Side-chain swaps in a minibinder against a bacterial sigma factor

The target is a sigma factor from Pseudomonadota, or possibly one domain of it.

Target sequence: MGSATDGQQQLHILYRDHHGWLQGWLRKRLGDREQAADVAQDTFLRLLVSGRFPGDKESRSYLAQIARNLVIDQWRRLRIERAYLESIAHLPDPTRRVVNSY

Starting binder sequence: MSEEELEERIRAIVKRVRRKFIRVVKMLKSSGSPNADKKIRQLYSFLVFVLGFEIAELAEEAEEEEEQ

Predicted structure:
């Protein structure tokens, strides 16, 4: 009867109690407010999708572990994109276009 | 904080939340999860909650800038 409500209530409580700390922790590492908010939201969404929630005593370490992995993945994608853009900057390519929106 | 800056910040929050909703809905539907519909409803409820929190934080930030 209350299991679905309990899981959603637990997610809201975790967000309320920890999102500010997590965003600050991420902002120090990423140097950008919007990137920090983006990764912080993904961290909590990972919990929703998986349905797995930490206990009260390990909440911040659990969240930080997820966030750390997301940051690594994000930086890996940015490095790949940057390397691609740099690789085509010298080449005479009549189809090359300016990349925007990132 | 200027009115233009506030408006831009609100739009960024809404855009990010909308993008997350769409992405996770697609992921849930493609995963074959037996509870996909229920999780989509939970996702909507959670992201509405998050939007309210981020708007409230922005309002607090704007007030702090005015107190000085």
């Amino acid at each position: 009867m209350g299991s679905a409500t309990d899981g959603q209530q637990q997610l809201h409580i975790l967000y309320r109690d920890h999102h500010g700390w997590l965003q600050g922790w991420l902002r120090k590492r990423l140097g950008d407010r919007e990137q920090a908010a983006d990764v912080a939201q993904d961290t909590f969404l990972r919990l929703l999708v998986s349905g797995r929630f930490p206990g009260d005593k390990e909440s911040r370490s659990y969240l930080a572990q997820i966030a750390r992995n997301l940051v690594i993945d994000q930086w890996r994608r940015l490095r790949i994109e940057r390397a691609y853009l740099e690789s085509i900057a010298h080449l005479p390519d009549p189809t090359r276009r300016v990349v925007n929106s990132y | 904080m200027s009115e233009e800056e506030l408006e831009e910040r609100i739009r960024a929050i809404v855009k990010r939340v909308r993008r997350k909703f769409i992405r996770v809905v697609k992921m849930l539907k493609s995963s074959g999860s037996p509870n996909a519909d229920k999780k989509i409803r939970q996702l909507y409820s959670f992201l509405v909650f998050v939007l309210g929190f981020e708007i409230a934080e922005l309002a607090e930030e704007a007030e702090e800038e005015e107190e000085q």

All structures and effects on binding described here are computed, and none has been measured.

1. With V17Y and F49H, the binder is predicted to hold the target far less firmly than the starting design, which remains the baseline. Phe49, in the binder's second helix, lies against target His12 and Tyr15, whereas the smaller, more polar histidine keeps only His12. Tyr17, in the first helix, loses valine's faint contact with target Gln41, and binder Phe46 parts from target Leu48. Poorer aromatic packing is a plausible cause, though the swaps are not separated.

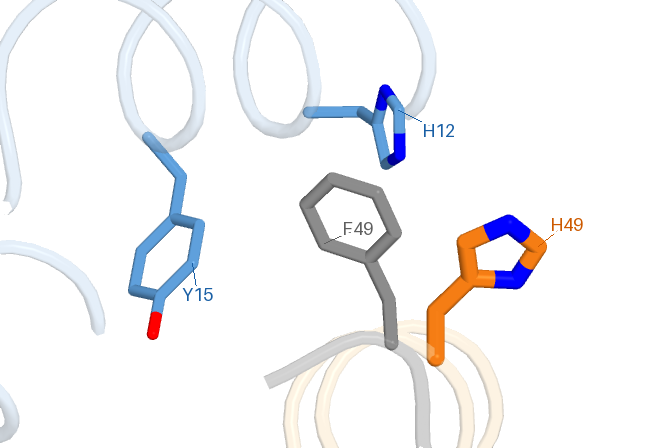
F49H beside target His12 and Tyr15, with the old side chain in gray, the new one in orange and target residues in blue. Only one of the repeated predictions is pictured each time, with dashes for its possible hydrogen bonds; the text follows the consensus of the predictions, so the two can differ.

2. With V24T, F46M and F49R, the modelled complex seems far more loosely bound, and the candidate is dropped. It has no reliable pose, so only the old contacts can be read. Binder Phe46 nestles among target Leu11, His12, Tyr15, Phe44, Leu45 and Leu48, while Val24 grazes Leu45 and Val49. Trading both Phe46 and Phe49 for flexible chains, one of them charged, probably suits this largely nonpolar surface poorly.

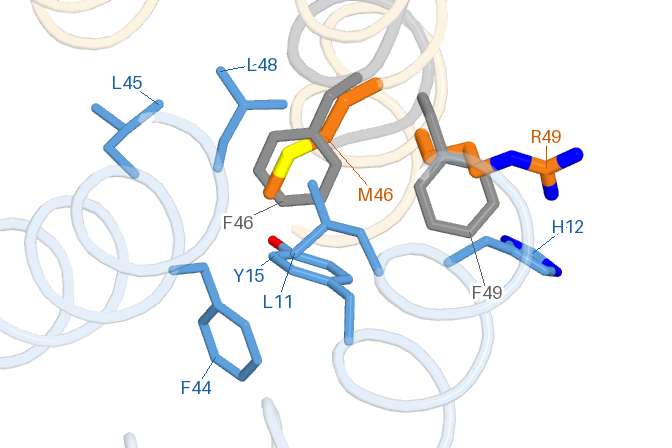
F46M and F49R with target Leu11, His12, Tyr15, Phe44, Leu45 and Leu48.

3. For R16Q, L43W and F53K, predicted binding falls sharply, and the binder cannot be placed with confidence. In the baseline, binder Arg16 forms a salt bridge with target Glu34 and lies along Ala37, Asp38 and Gln41. Binder Leu43 rests on target Leu48, and Phe53 on target Tyr15, Arg16 and His19. Lost charge pairing, a bulky tryptophan or a lysine near the target's arginine could each be responsible.

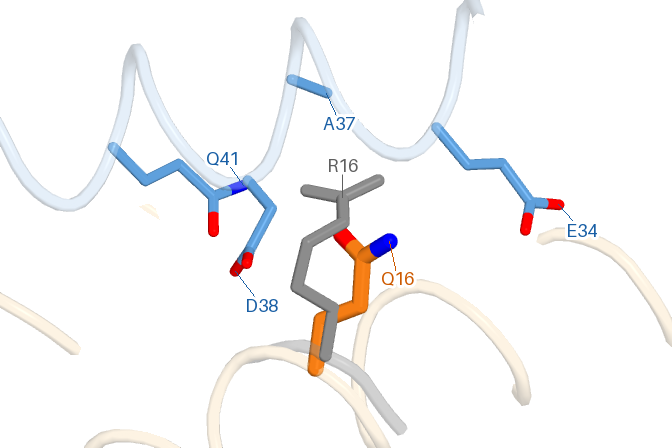
R16Q with target Glu34, Ala37, Asp38 and Gln41.

4. With K20Y and Q42Y, the binder is expected to grip the target much less firmly, and no dependable pose emerges. Binder Lys20 pairs with target Asp38 and Asp42 and touches Leu45, while binder Gln42 sits against target Gln8. Tyrosine cannot form those salt bridges, and a rigid ring may be hard to accommodate at either site.

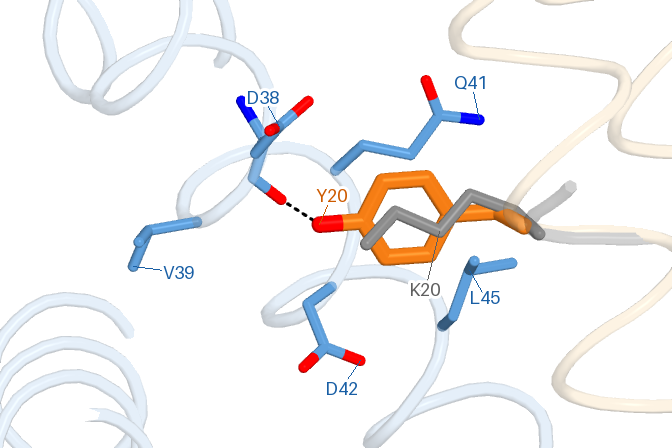
K20Y with target Asp38, Val39, Gln41, Asp42 and Leu45.

5. With K38E and L47V, the computed complex seems more tightly bound, and this candidate becomes the baseline. Both second-helix positions are peripheral: Glu38 only brushes target Ala4, where lysine packed, and Val47 gives up a marginal contact with target Leu45. Binder Lys39 gains packing on target Val49, but binder Arg16 loses its Glu34 salt bridge and Gln41 packing, and Phe46 leaves target His12. These contacts do not explain the gain.

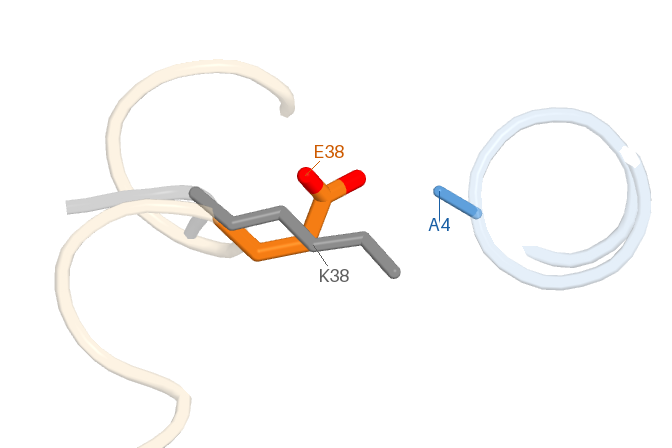
K38E beside target Ala4.

6. For K20N and E54D, predicted binding increases, and both swaps are carried forward. Binder Asn20 gives up lysine's salt bridges to target Asp38 and Asp42, but hydrogen-bonds to Gln41 and stays against Leu45. Binder Asp54 keeps the hydrogen bond to target Tyr15 that glutamate makes in the preceding baseline. Binder Arg16 recovers its Glu34 bridge and trades a hydrogen bond to Gln41 for packing, Phe46 regains target His12, and Arg9 leaves target Arg33. The shorter side chains may let the helices seat better; position 20 evidently need not be charged.

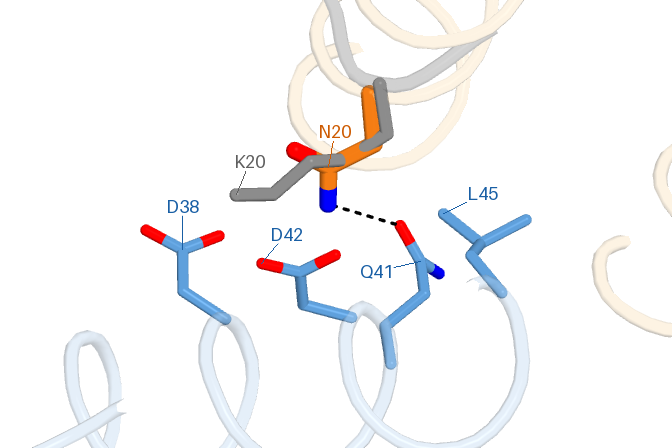
K20N with target Asp38, Gln41, Asp42 and Leu45.

7. With E57D and E64R, the binder is predicted to hold the target about as firmly, so the baseline stands. Shortening binder Glu57 removes only a glancing contact with target His19, and position 64 has no lasting contact with either charge. This end of the second helix appears to contribute little.

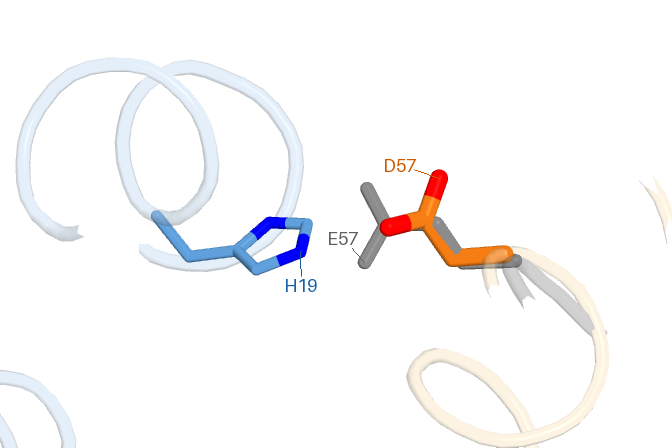
E57D beside target His19.

8. With S45N, A59L and E67A, the modelled complex seems much more loosely bound, and the swaps are set aside. Binder Ser45 hydrogen-bonds to and packs against target Gln8, whereas Asn45 only skims Gln8 and His12. Position 59 in the second helix and position 67 in the tail make no stable target contact before or after. The missing hydrogen bond is the visible change, but it may not account for so large a loss.

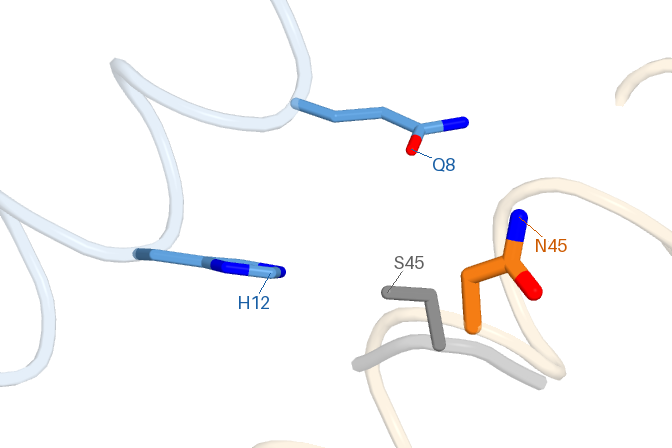
S45N with target Gln8 and His12.

9. For Q42M, S45N and F53I, computed binding drops steeply, leaving no trustworthy pose. The swaps alter the second helix along its binding face, where Gln42 now meets target Leu48, Ser45 bonds to Gln8, and Phe53 covers target Tyr15 and Arg16. Branched isoleucine lacks the reach and flat face of phenylalanine, which may matter, although its effect is not isolated.

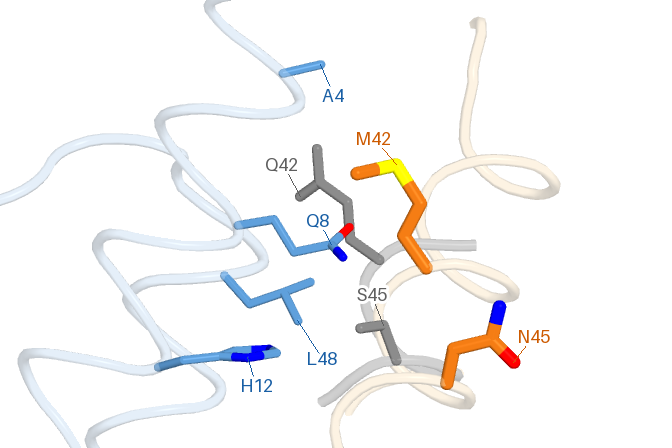
S45N and Q42M, laid onto the baseline's pose, with target Ala4, Gln8, His12 and Leu48.

10. With M27E and S45N, the binder is expected to hold the target with roughly unchanged strength, and neither swap is kept. In the first helix, Glu27 exchanges methionine's packing on target Val49 for a salt bridge with target Arg46, perhaps an even trade. Here Asn45 preserves both the hydrogen bond and the packing with target Gln8, so asparagine at this position does not inevitably cause a loss.

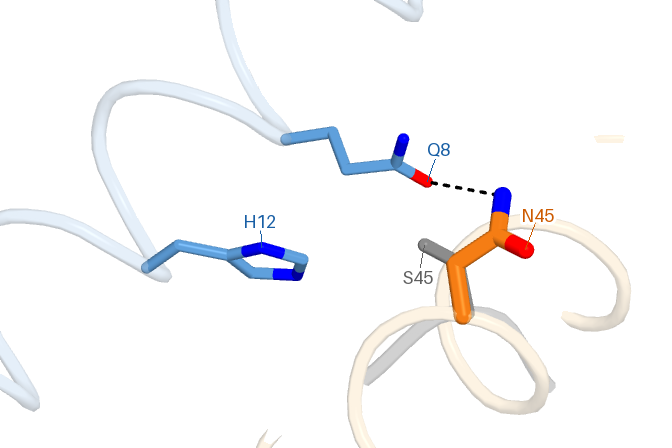
S45N alongside target Gln8 and His12.

11. With R19L and R23M, the predicted complex seems far more loosely bound, and the baseline is retained. Binder Arg19 and Arg23, a turn apart on the first helix, form salt bridges with target Asp38 and Asp42, respectively. Leu19 makes no persistent contact and Met23 merely brushes Asp42, while added packing of binder Asn20 on target Gln41 fails to compensate. The likely reason is that nonpolar chains leave this acidic patch without its charge partners.

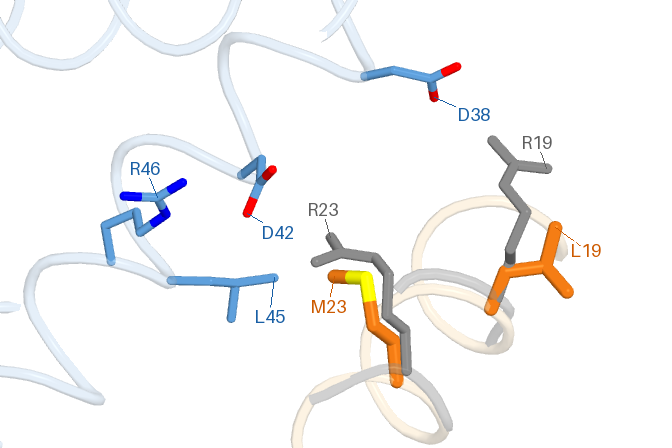
R23M and R19L with target Asp38, Asp42, Leu45 and Arg46.

12. For S45N, V47L and F53I, modelled binding decreases greatly, and the pose is uncertain. Binder Val47 has no regular target contact to lose, and leucine there simply restores the starting residue. Since Asn45 is tolerated in candidate 10, suspicion falls mainly on removing the Phe53 ring from target Tyr15 and Arg16.

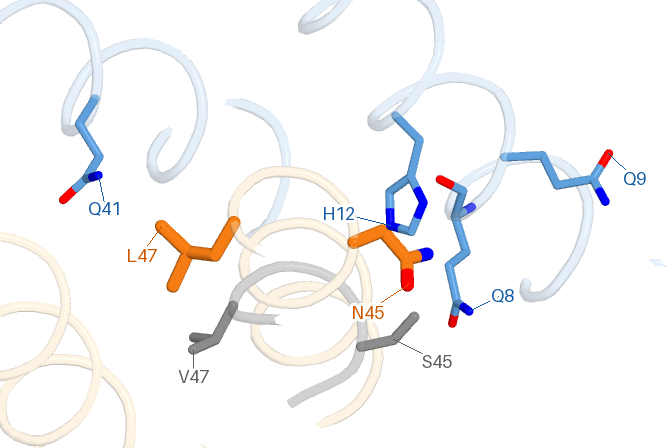
S45N and V47L, laid onto the baseline's pose, with target Gln8, Gln9, His12 and Gln41.

13. With V24Y, M27L and K39R, the binder is predicted to hold the target about as well as the baseline, which stays in place. Binder Tyr24 keeps valine's packing on target Leu45, adds Val49, and hydrogen-bonds to Asp42 and Arg46. However, Leu27 has only a faint contact with Val49, Arg39 loses lysine's packing and backbone hydrogen bond at target Leu48, and Phe46 slips from target His12. The gains and losses may cancel.

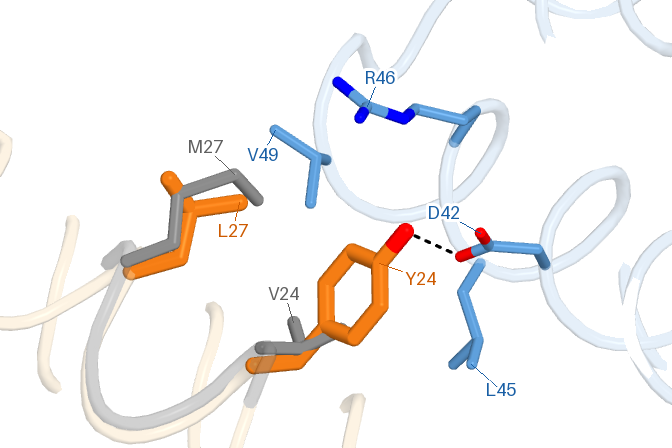
V24Y and M27L with target Asp42, Leu45, Arg46 and Val49.

14. With V25K, V47L and A59L, the computed complex seems more tightly bound, making this the new baseline. Binder Leu47 lightly touches target Gln41 and Leu45, while positions 25 and 59 remain without lasting target contacts. Binder Arg16 gains a hydrogen bond to the backbone of target Glu34, and Arg9 packs against target Arg33. Meanwhile, Val24 loses its packing on Leu45, and Lys39 its bond to the Leu48 backbone. The benefit may be indirect, since lysine and leucine favor helices more than valine does, but no single swap can be credited.

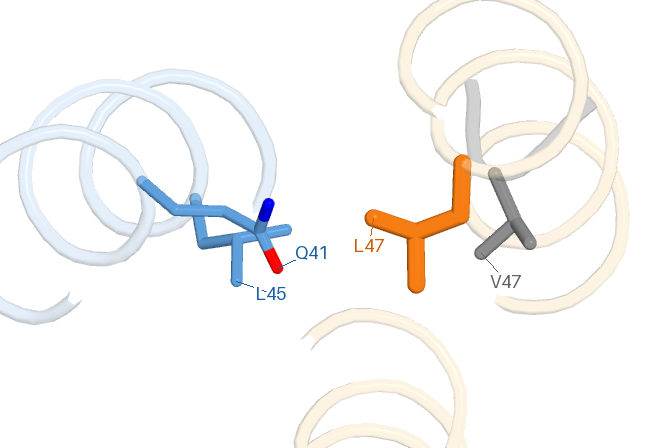
V47L with target Gln41 and Leu45.

15. For A12E, Q42V and F46R, predicted binding is greatly reduced, with no credible pose, and the swaps are discarded. Binder Ala12 and Gln42 make only marginal contacts, the former with target Glu34 and the latter with Ala4, Gln8 and Leu48. Phe46, by contrast, fills the hydrophobic site around target Leu11, Phe44 and Leu48. Burying arginine there is probably costly, and Glu12 may also repel target Glu34.

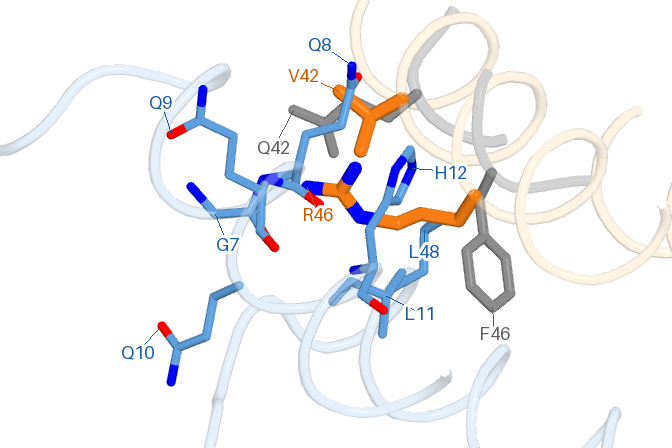
F46R and Q42V, laid onto the baseline's pose, with target Gly7, Gln8, Gln9, Gln10, Leu11, His12 and Leu48.

16. With S45N and F53I, the binder is expected to hold the target far less firmly, and its placement is unresolved. In the baseline, binder Ser45 bonds to target Gln8, and Phe53 lies on target Tyr15 and Arg16. Every candidate that replaces Phe53 fares badly, which suggests that the ring matters. Isoleucine is always accompanied by Asn45, however, so a joint effect remains possible.

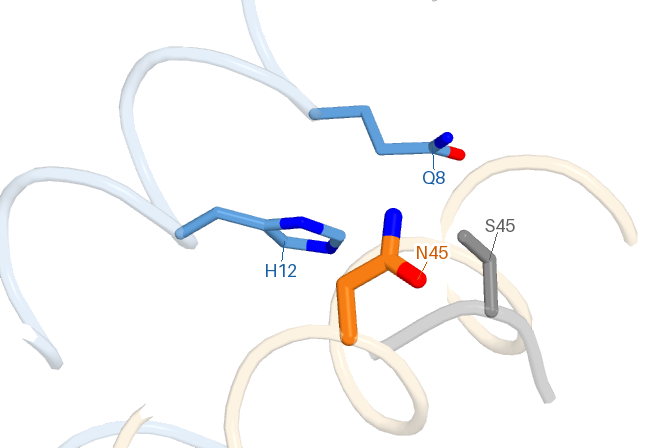
S45N, laid onto the baseline's pose, with target Gln8 and His12.

Candidate 14 is the best design overall, with a confidently modelled interface and predicted binding far better than at the start. It carries K20N, V25K, K38E, E54D and A59L, while position 47 has returned to leucine.

Final binder sequence: MSEEELEERIRAIVKRVRRNFIRVKKMLKSSGSPNADEKIRQLYSFLVFVLGFDIAELLEEAEEEEEQ

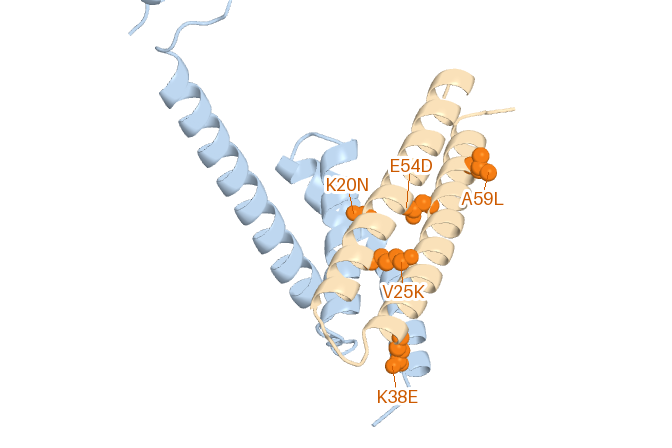
The whole final complex, with the target in pale blue, the binder in pale orange and side chains that differ from the start as orange spheres.

Against this target, the predictions favor an aromatic face on the binder's second helix: Phe46 in the site formed by target Leu11, His12, Tyr15, Phe44, Leu45 and Leu48, Phe49 on His12 and Tyr15, and Phe53 on Tyr15 and Arg16. Binder Leu43 and Val50 add nonpolar packing on target Leu48 and Tyr15. On the first helix, the predictions favor arginines at 16, 19 and 23, facing target Glu34, Asp38 and Asp42. Short polar side chains suit binder positions 20, 45 and 54, where they hydrogen-bond to target Gln41, Gln8 and Tyr15, respectively. Positions 24, 27, 39, 57 and 64 appear more permissive. Although these inferences rest on combined swaps, the predictions argue against replacing the phenylalanines with polar or aliphatic residues, neutralizing the interface arginines, or placing tyrosines at 20 and 42 together.